Mutating a nanobody against a PF08974 domain protein

The target is a PF08974 domain protein from Propionibacterium acidifaciens, and its sequence here may cover just one domain. All structures and changes in binding described here are computed, not measured.

Target sequence: MLISCFVAPDDEQAAQVIDWPSGPVEPAGDAEGQDAFPVVDTKIEPVVTLTKLAEILSGIPYDELAADKRISTLLAQKDEYEVLVLTVSDSVKAALAGASDEDLVRAAGPWSQIEEFHGLIDPDDLLEVMRELGLLARQAVDSGHSMYVWWCA

Starting nanobody: QVQLQESGGGLVQAGGSLRLSCAASGSISIFNIMGWYRQAPGKQRELVAHSTRNGSTMYADSVKGRFTISRDNAKNTVYLQMNSLKPEDTAVYYCNAVNLRYDGSIDKYWGQGTQVTVSS

Here is the predicted structure of the unmutated complex.
């Protein structure tokens, strides 16, 4: 399975990724020749775990973050949900974009201990992923774009 | 461990209405996605409509404006209100539920199907 976070200008363009066999890294079909979207391959469940990361980084309670309308909105699916395109909430994007490297270093331990990881993920590996996601989120903020997930089972 | 039970299918004249129900039982209390697929004889199974946990909906173009999906999370049940039925809507209708797991896997569950037949 593959899970990638990516940045696109709007929901319509993000949804087109459903038809790209390799996901956001390689435009295909009608979009062939278009530049790829910025992407991070996370291999991490991107809804509950990222919302808990946003709670750690921002201090906003999970339930308040999860009330965002864009928490995991399904934009497209293919092959009876074998492939999904989902939104990432603006709150998660803002928390990642606003975090300093010092904030990410402090968050790695607490994030590694959330129950969804079952104590199986090394905080140093998570820190590497967080740094990539932070850069991606800043790209989205700087361009006025949004973050999305491509999820291939 | 998860079971989906459809009801509400049957025979109806063109222009009529039916309401399908699908009740989920088992260990999962709220699914990320619940919805309806249909399969006519000799055709591939196709999405009719789905509803997400946060209330978003999607409809096939062929049913838009005629069918309405809704959920009752307290009853773990999804409904499909089918109005202005056409003979082309004749199919077996399958309930579907999707759970997005924390390990990154996508679990899919299907009901046994309920026949909808629309006579001219």
């Amino acid at each position: 399975m593959l899970i990638s976070c990516f940045v696109a200008p709007d929901d319509e363009q993000a949804a087109q990724v459903i038809d790209w066999p390799s996901g956001p890294v390689e435009p295909a079909g009608d979009a062939e020749g278009q530049d790829a979207f910025p992407v991070v391959d996370t291999k991490i469940e991107p809804v509950v775990t990222l919302t808990k990361l946003a709670e750690i980084l921002s201090g906003i309670p999970y339930d308040e973050l999860a009330a965002d309308k864009r928490i995991s909105t399904l934009l497209a699916q293919k092959d009876e949900y074998e492939v999904l395109v989902l939104t990432v909430s603006d709150s998660v994007k803002a928390a990642l974009a606003g975090a300093s490297d010092e904030d990410l270093v402090r968050a790695a331990g607490p994030w590694s201990q959330i129950e969804e990881f079952h104590g199986l993920i090394d905080p140093d590996d998570l820190l590497e992923v967080m740094r990539e996601l932070g850069l991606l989120a800043r790209q989205a903020v700087d361009s006025g774009h949004s973050m999305y997930v491509w999820w291939c089972a | 461990q998860v079971q989906l039970q459809e009801s509400g299918g049957g025979l109806v004249q063109a222009g009529g209405s039916l309401r399908l129900s699908c009740a989920a039982s088992g260990s999962i209390s709220i699914f990320n996605i619940m919805g309806w697929y249909r399969q006519a004889p000799g055709k591939q199974r196709e999405l009719v409509a789905h509803s997400t946990r946060n209330g978003s909906t999607m409809y096939a173009d062929s049913v838009k404006g005629r069918f309405t999906i809704s959920r009752d999370n307290a009853k773990n049940t999804v409904y499909l209100q089918m109005n202005s039925l056409k003979p082309e809507d004749t199919a077996v209708y399958y309930c579907n539920a999707v759970n997005l797991r924390y390990d990154g896997s996508i679990d899919k569950y299907w009901g046994q199907g309920t026949q909808v037949t629309v006579s001219s």

Residues are numbered sequentially along each chain, not by an antibody scheme. The nanobody's CDR3 loop lays Leu100 and Ile106 against the target's strand residues Leu84 and Trp151. Binder residues Ile33, Tyr37, His50 and Val98 gather around target Tyr81, in a loop. On either side of that tyrosine, target Glu80 and Glu82 form salt bridges with binder Arg45 and Lys108, respectively.

Round 1 puts leucine in place of Ile33 in CDR1 and threonine in place of Ser105 in CDR3. Computed binding goes down. Ile33 rests against target Leu74 and Tyr81, while Ser105 only grazes target Met1 and Trp151. Leucine's different branching may fit less well, but the variant cannot be placed reliably, so its contacts are unknown. The starting design stays.

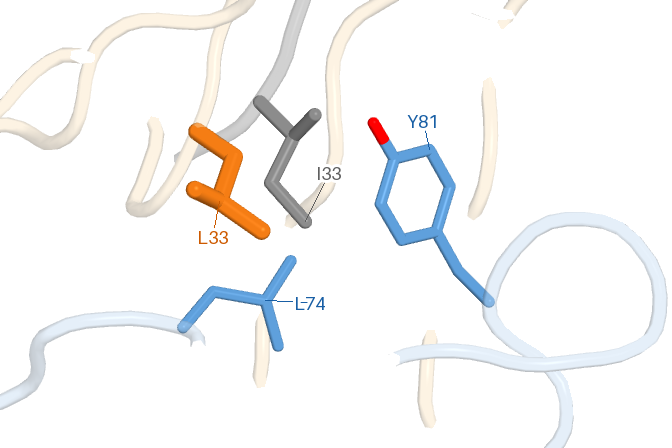
Leucine (orange) in place of binder Ile33 (gray), with target Leu74 and Tyr81 in blue. Here and below, any dashes link polar atoms that lie close in one sampled model; the text follows the consensus of the predictions, so the two can differ.

Round 2 tries phenylalanine in place of Asn54 in CDR2 and tryptophan in place of Tyr102 in CDR3. Predicted binding is about the same, and neither is kept. Position 54 trades hydrogen bonds to target Thr73 and the Lys69 backbone for nonpolar contact with target Val47, Ala66 and Ile71. Tyr102 lies against target Glu45, Val48 and Glu116. Tryptophan keeps Glu116, reaches target Phe117, His118, Leu120 and Ile121, and hydrogen-bonds to His118 and the Glu45 backbone. Gains and losses may cancel.

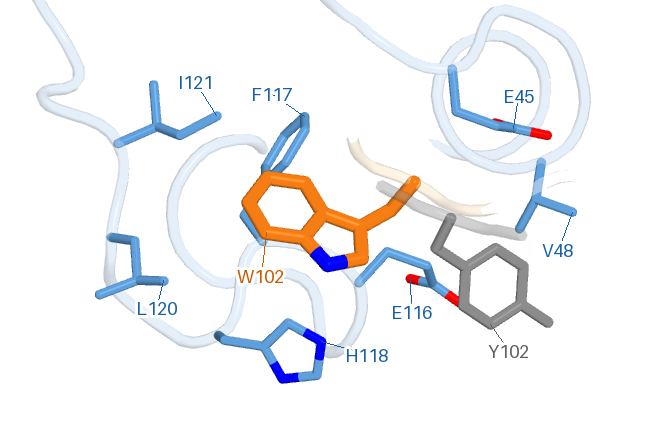
Tryptophan in place of Tyr102, with target Glu45, Val48, Glu116, His118 and their neighbors.

In round 3, CDR3 takes tyrosine in place of Leu100 and phenylalanine in place of Ile106. Predicted binding is weaker than for the starting design. Both original residues contact target Leu84 and Trp151, and Ile106 also meets target Ala153. Two aromatic rings might crowd this shared patch, though there is no dependable model of the complex to confirm it.

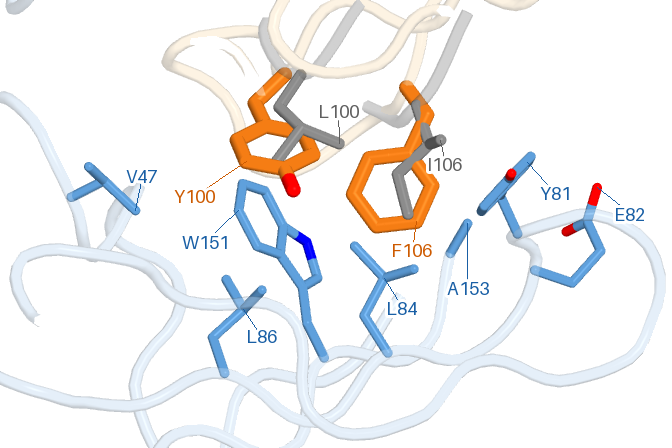
Tyrosine in place of Leu100 and phenylalanine in place of Ile106, near target Leu84, Leu86, Trp151 and Ala153.

Round 4 pairs tyrosine in place of Leu100 with alanine in place of Gly104, also in CDR3. Computed binding goes up, making this the best design so far. Tyrosine retains target Leu84 and Trp151 and extends to Leu86. Alanine preserves glycine's backbone hydrogen bond to target Trp151 and adds contact with target Met1 and Ile3. Binder Lys108 loses a hydrogen bond to the target's Glu80 backbone. Broader hydrophobic packing plausibly outweighs that loss, but neither mutation can be credited alone.

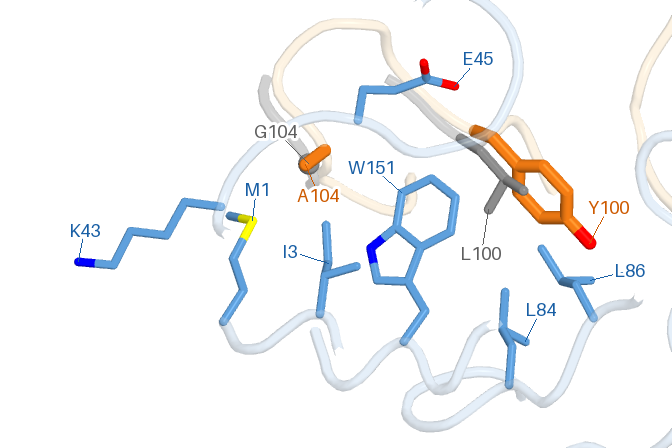
Tyrosine in place of Leu100 and alanine in place of Gly104, with target Met1, Ile3, Leu84, Leu86 and Trp151.

Round 5 introduces tryptophan in place of Tyr100 and threonine in place of Ser105. The pair lowers computed binding and is dropped. Tryptophan meets the same target residues as tyrosine, Leu84, Leu86 and Trp151, and threonine skims Trp151 just as serine does. The contacts do not explain the decline.

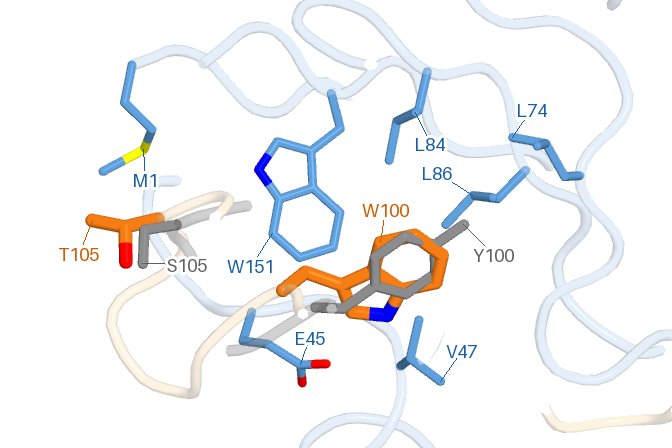
Tryptophan in place of Tyr100 and threonine in place of Ser105, with target Leu84, Leu86 and Trp151.

Round 6 puts tryptophan in place of Val98 and methionine in place of Lys108, both in CDR3. Predicted binding is much weaker. In the best design so far, both positions touch target Tyr81, and Lys108 pairs with target Glu82. The variant has no trustworthy placement, but neutral methionine cannot form that salt bridge, and tryptophan may be too large for valine's space.

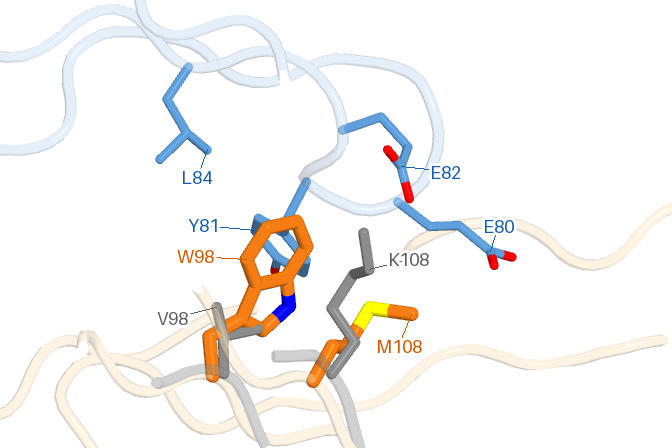
Tryptophan in place of Val98 and methionine in place of Lys108, overlaid on the earlier design's pose beside target Glu80, Tyr81, Glu82 and Leu84.

With phenylalanine in place of Ser105 and valine in place of Ile106, round 7 sends computed binding sharply down. Ser105 hardly meets target Trp151, whereas Ile106 sits against target Leu84, Trp151 and Ala153. Valine may underfill that patch, or phenylalanine may disturb the loop. The modelled complex is too uncertain to tell.

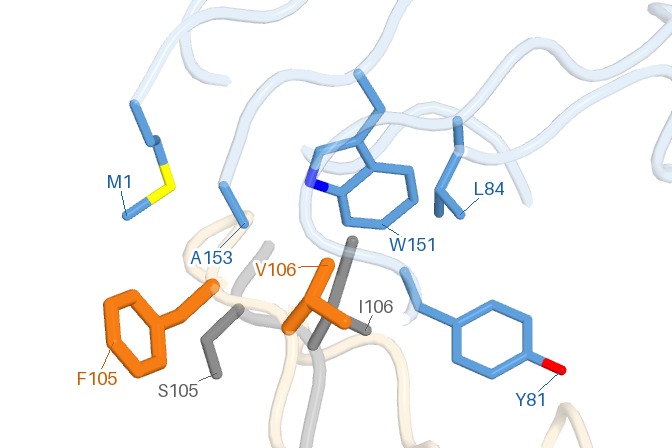
Phenylalanine in place of Ser105 and valine in place of Ile106, with target Met1, Leu84, Trp151 and Ala153.

Round 8 tests lysine in place of Tyr100 and phenylalanine in place of Ala104. Predicted binding is far weaker, and no reliable arrangement emerges. Lysine would bring a charge to target Leu84, Leu86 and Trp151, the nonpolar surface that tyrosine covers. Phenylalanine would need room where alanine nestles against target Met1, Ile3 and Trp151. Either could be costly.

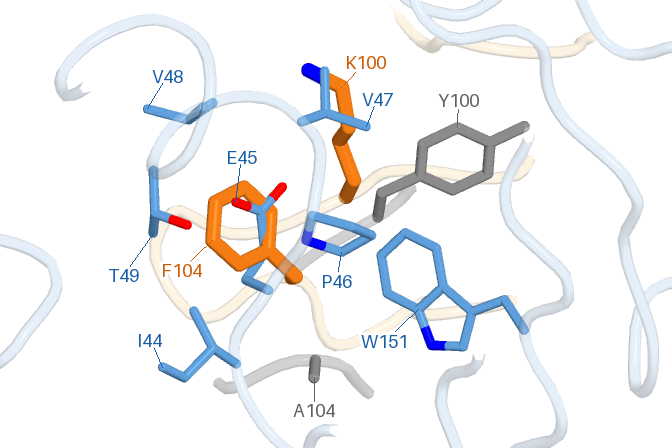
Lysine in place of Tyr100 and phenylalanine in place of Ala104, overlaid on the earlier design's pose with target Ile44 through Thr49 and Trp151.

Round 9 changes CDR2, with tyrosine in place of Thr52 and valine in place of Asn54. Computed binding falls steeply. Thr52 only brushes target Leu74, but Asn54 hydrogen-bonds to target Thr73 and the Lys69 backbone, which a valine side chain cannot do. The new contacts are unresolved. Since round 2 gives up those bonds without a net penalty, valine's shape or the bulk at 52 may also matter.

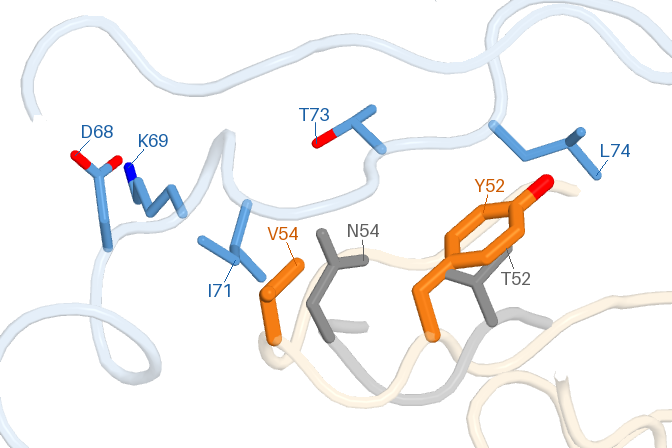
Tyrosine in place of Thr52 and valine in place of Asn54, near target Lys69, Thr73 and Leu74.

Round 10 brings threonine in place of Ile30 in CDR1 and serine in place of Tyr102. Predicted binding is much stronger, and both join Tyr100 and Ala104 in the best design so far. Position 30 has no lasting target contact before or after. Serine keeps tyrosine's contact with target Glu116 and loses target Val48. A small polar residue may suit the acidic neighbor or ease the loop's shape, but the contacts alone do not account for so large a gain.

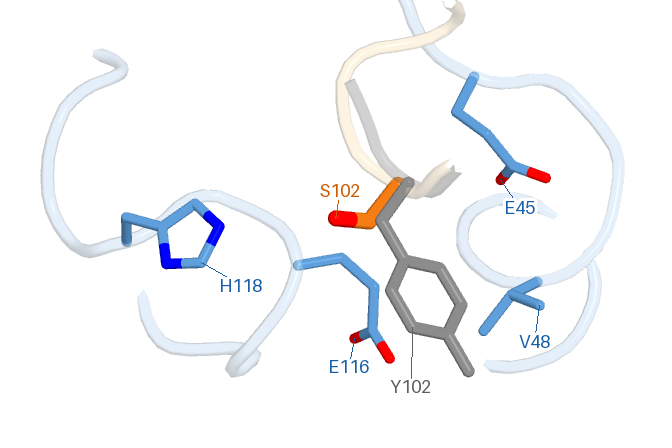
Serine in place of Tyr102, with target Glu45, Val48, Glu116 and His118.

In round 11, CDR3 receives arginine in place of Tyr100 and glycine in place of Asp103. Computed binding goes down a long way, leaving the binder's position uncertain. Asp103 makes only glancing contact with target Met1, while Tyr100 covers target Leu84, Leu86 and Trp151. As with lysine, burying a charge there is a likely cost, though it is not tested separately.

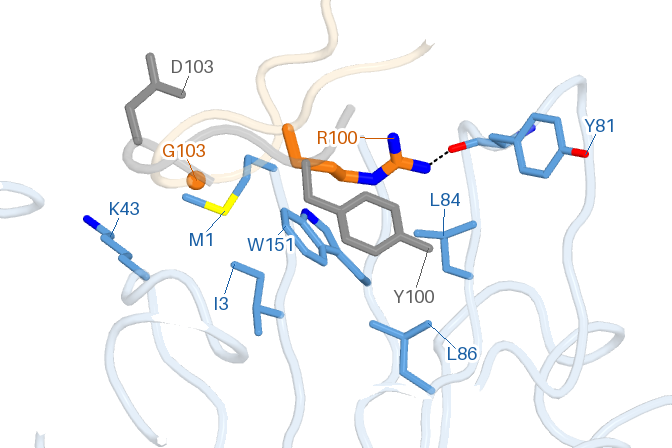
Arginine in place of Tyr100 and glycine in place of Asp103, with target Met1, Leu84, Leu86 and Trp151.

Round 12 puts proline in place of Ser102 and glycine in place of Ala104. Predicted binding weakens. Proline touches target Glu116 as serine does. Glycine keeps the backbone hydrogen bond to target Trp151 but loses alanine's current contacts with target Met1 and Glu45. This fits a useful role for the methyl group, although proline's rigid backbone could also be responsible.

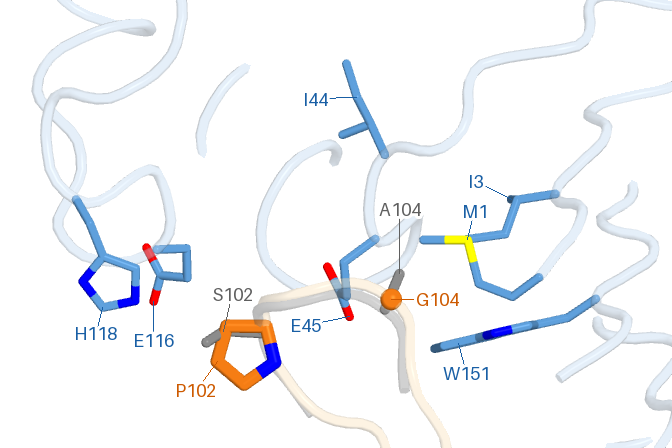
Proline in place of Ser102 and glycine in place of Ala104, with target Met1, Glu45, Glu116 and Trp151.

Round 13 combines tryptophan in place of Tyr100 with tyrosine in place of Ala104. The result is far weaker predicted binding. Tryptophan adds target Leu74 to the existing contacts at 100. Tyr104 reaches beyond target Met1 and Glu45 to Ile3, Lys43 and Ile44, hydrogen-bonding to the Lys43 and Glu45 backbones. Binder Ser102 also gains target Glu45 and Val48. Position 104's backbone bond to target Trp151 disappears, so the extra contacts may come at the price of a displaced loop.

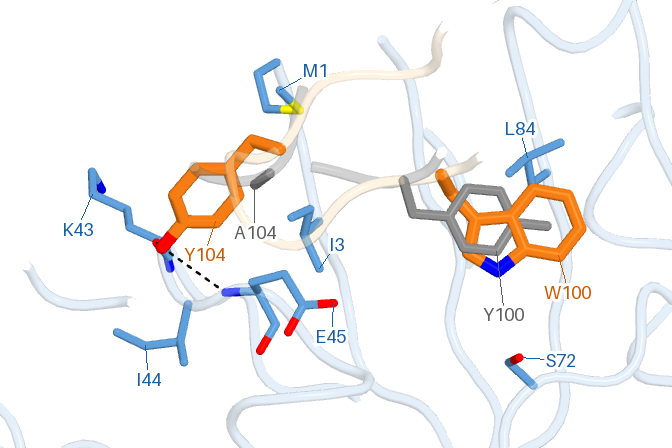
Tryptophan in place of Tyr100 and tyrosine in place of Ala104, with target Met1, Lys43, Glu45 and Leu84.

Round 14 uses leucine in place of both Ser56, in CDR2, and Tyr100. Computed binding goes down. Position 56 moves from no stable contact to a faint touch on target Thr73. Leu100 holds target Leu84 and Trp151 but no longer reaches Leu86. Tyrosine's longer reach may matter, though a largely unpartnered leucine at 56 could contribute.

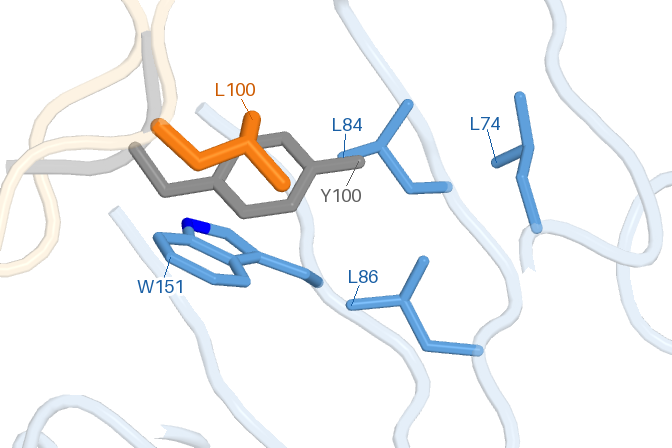
Leucine in place of Tyr100, with target Leu74, Leu84, Leu86 and Trp151.

Round 15 puts leucine in place of both Ile33 and CDR2's Met58. Predicted binding is much weaker. Leu33 keeps target Tyr81 and adds Leu74, while position 58, previously without steady contact, grazes target Leu74 and Leu75. Binder His50 shifts its packing from target Tyr81 to Leu74, and binder Asn54 and Ser56 gain hydrogen bonds to the target backbone at Asp68 and Lys69. Disturbed packing around Tyr81 is a possible cause. Leu33 also features in round 1's decline, but is never tried alone.

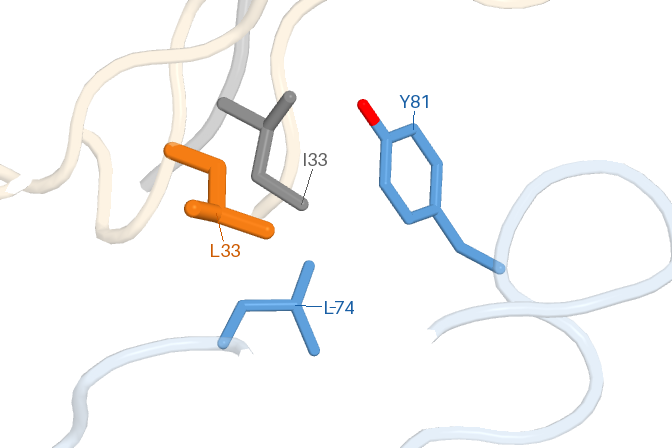
Leucine in place of Ile33, beside target Leu74 and Tyr81.

Round 16 tries alanine in place of Arg53 in CDR2 and glycine in place of Asp103. Computed binding goes up, and both are kept. Neither residue at 53 steadily touches the target, and position 103 shifts its light contact from target Met1 to Glu45, Val48 and Glu116. Binder Tyr100 now lies against target Ser72 and hydrogen-bonds to its backbone. Meanwhile, binder Ser102 loses target Glu116, and Ala104 loses target Glu45 and its bond to Trp151. Glycine may let CDR3 resettle, although removing Arg53 could help too. Its presence here also points to Arg100 as the likelier problem in round 11.

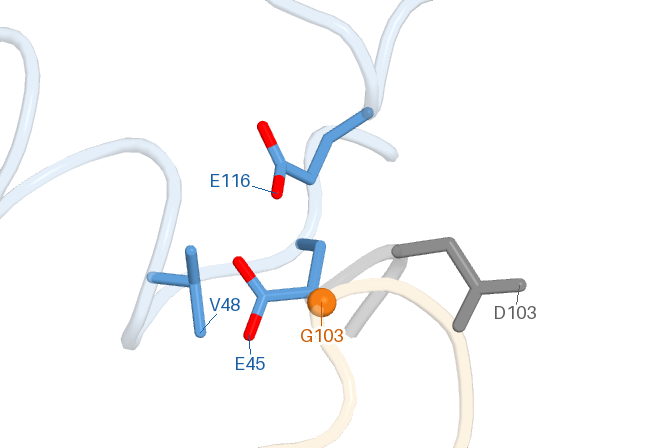
Glycine in place of Asp103, with the old binder overlaid on the new pose near target Glu45, Val48 and Glu116.

The best design overall comes from round 16 and carries Thr30, Ala53, Tyr100, Ser102, Gly103 and Ala104. Its predicted binding is far stronger than the starting design's, and its interface is modelled with confidence.

Final nanobody: QVQLQESGGGLVQAGGSLRLSCAASGSISTFNIMGWYRQAPGKQRELVAHSTANGSTMYADSVKGRFTISRDNAKNTVYLQMNSLKPEDTAVYYCNAVNYRSGASIDKYWGQGTQVTVSS

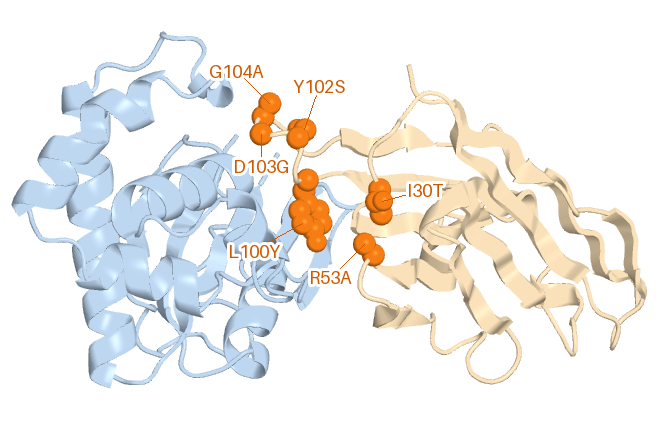
The final complex, with the target pale blue, the binder pale orange and side chains that differ from the start as orange spheres.

The predictions favor a binder that holds two patches. On the target's hydrophobic strand surface of Leu84, Leu86 and Trp151, they favor binder Tyr100 alongside Ile106. Tyrosine offers a ring for packing and a hydroxyl suited to the target's Ser72 backbone, while binder Arg101 also bonds to Ser72 and leans on target Val47. At the target's Glu80–Tyr81–Glu82 loop, they favor keeping compact, nonpolar Ile33 and Val98, hydrogen-bonding His50, aromatic Tyr37 and Trp110, and positive Arg45 and Lys108 opposite the glutamates.

At binder positions 102 to 104, the predictions lean toward small residues. They disfavor variants with positive charge or tryptophan at 100, an aromatic ring at 104, a resized side chain at 106, leucine at 33, or the paired changes at 98 and 108 or at 52 and 54. Because every mutation comes with a partner, these preferences are inferences, and the non-contacting Thr30 and Ala53 may share in the gains. Overall, the predictions favor a close fit on the two patches over bulky additions that merely touch more of the target.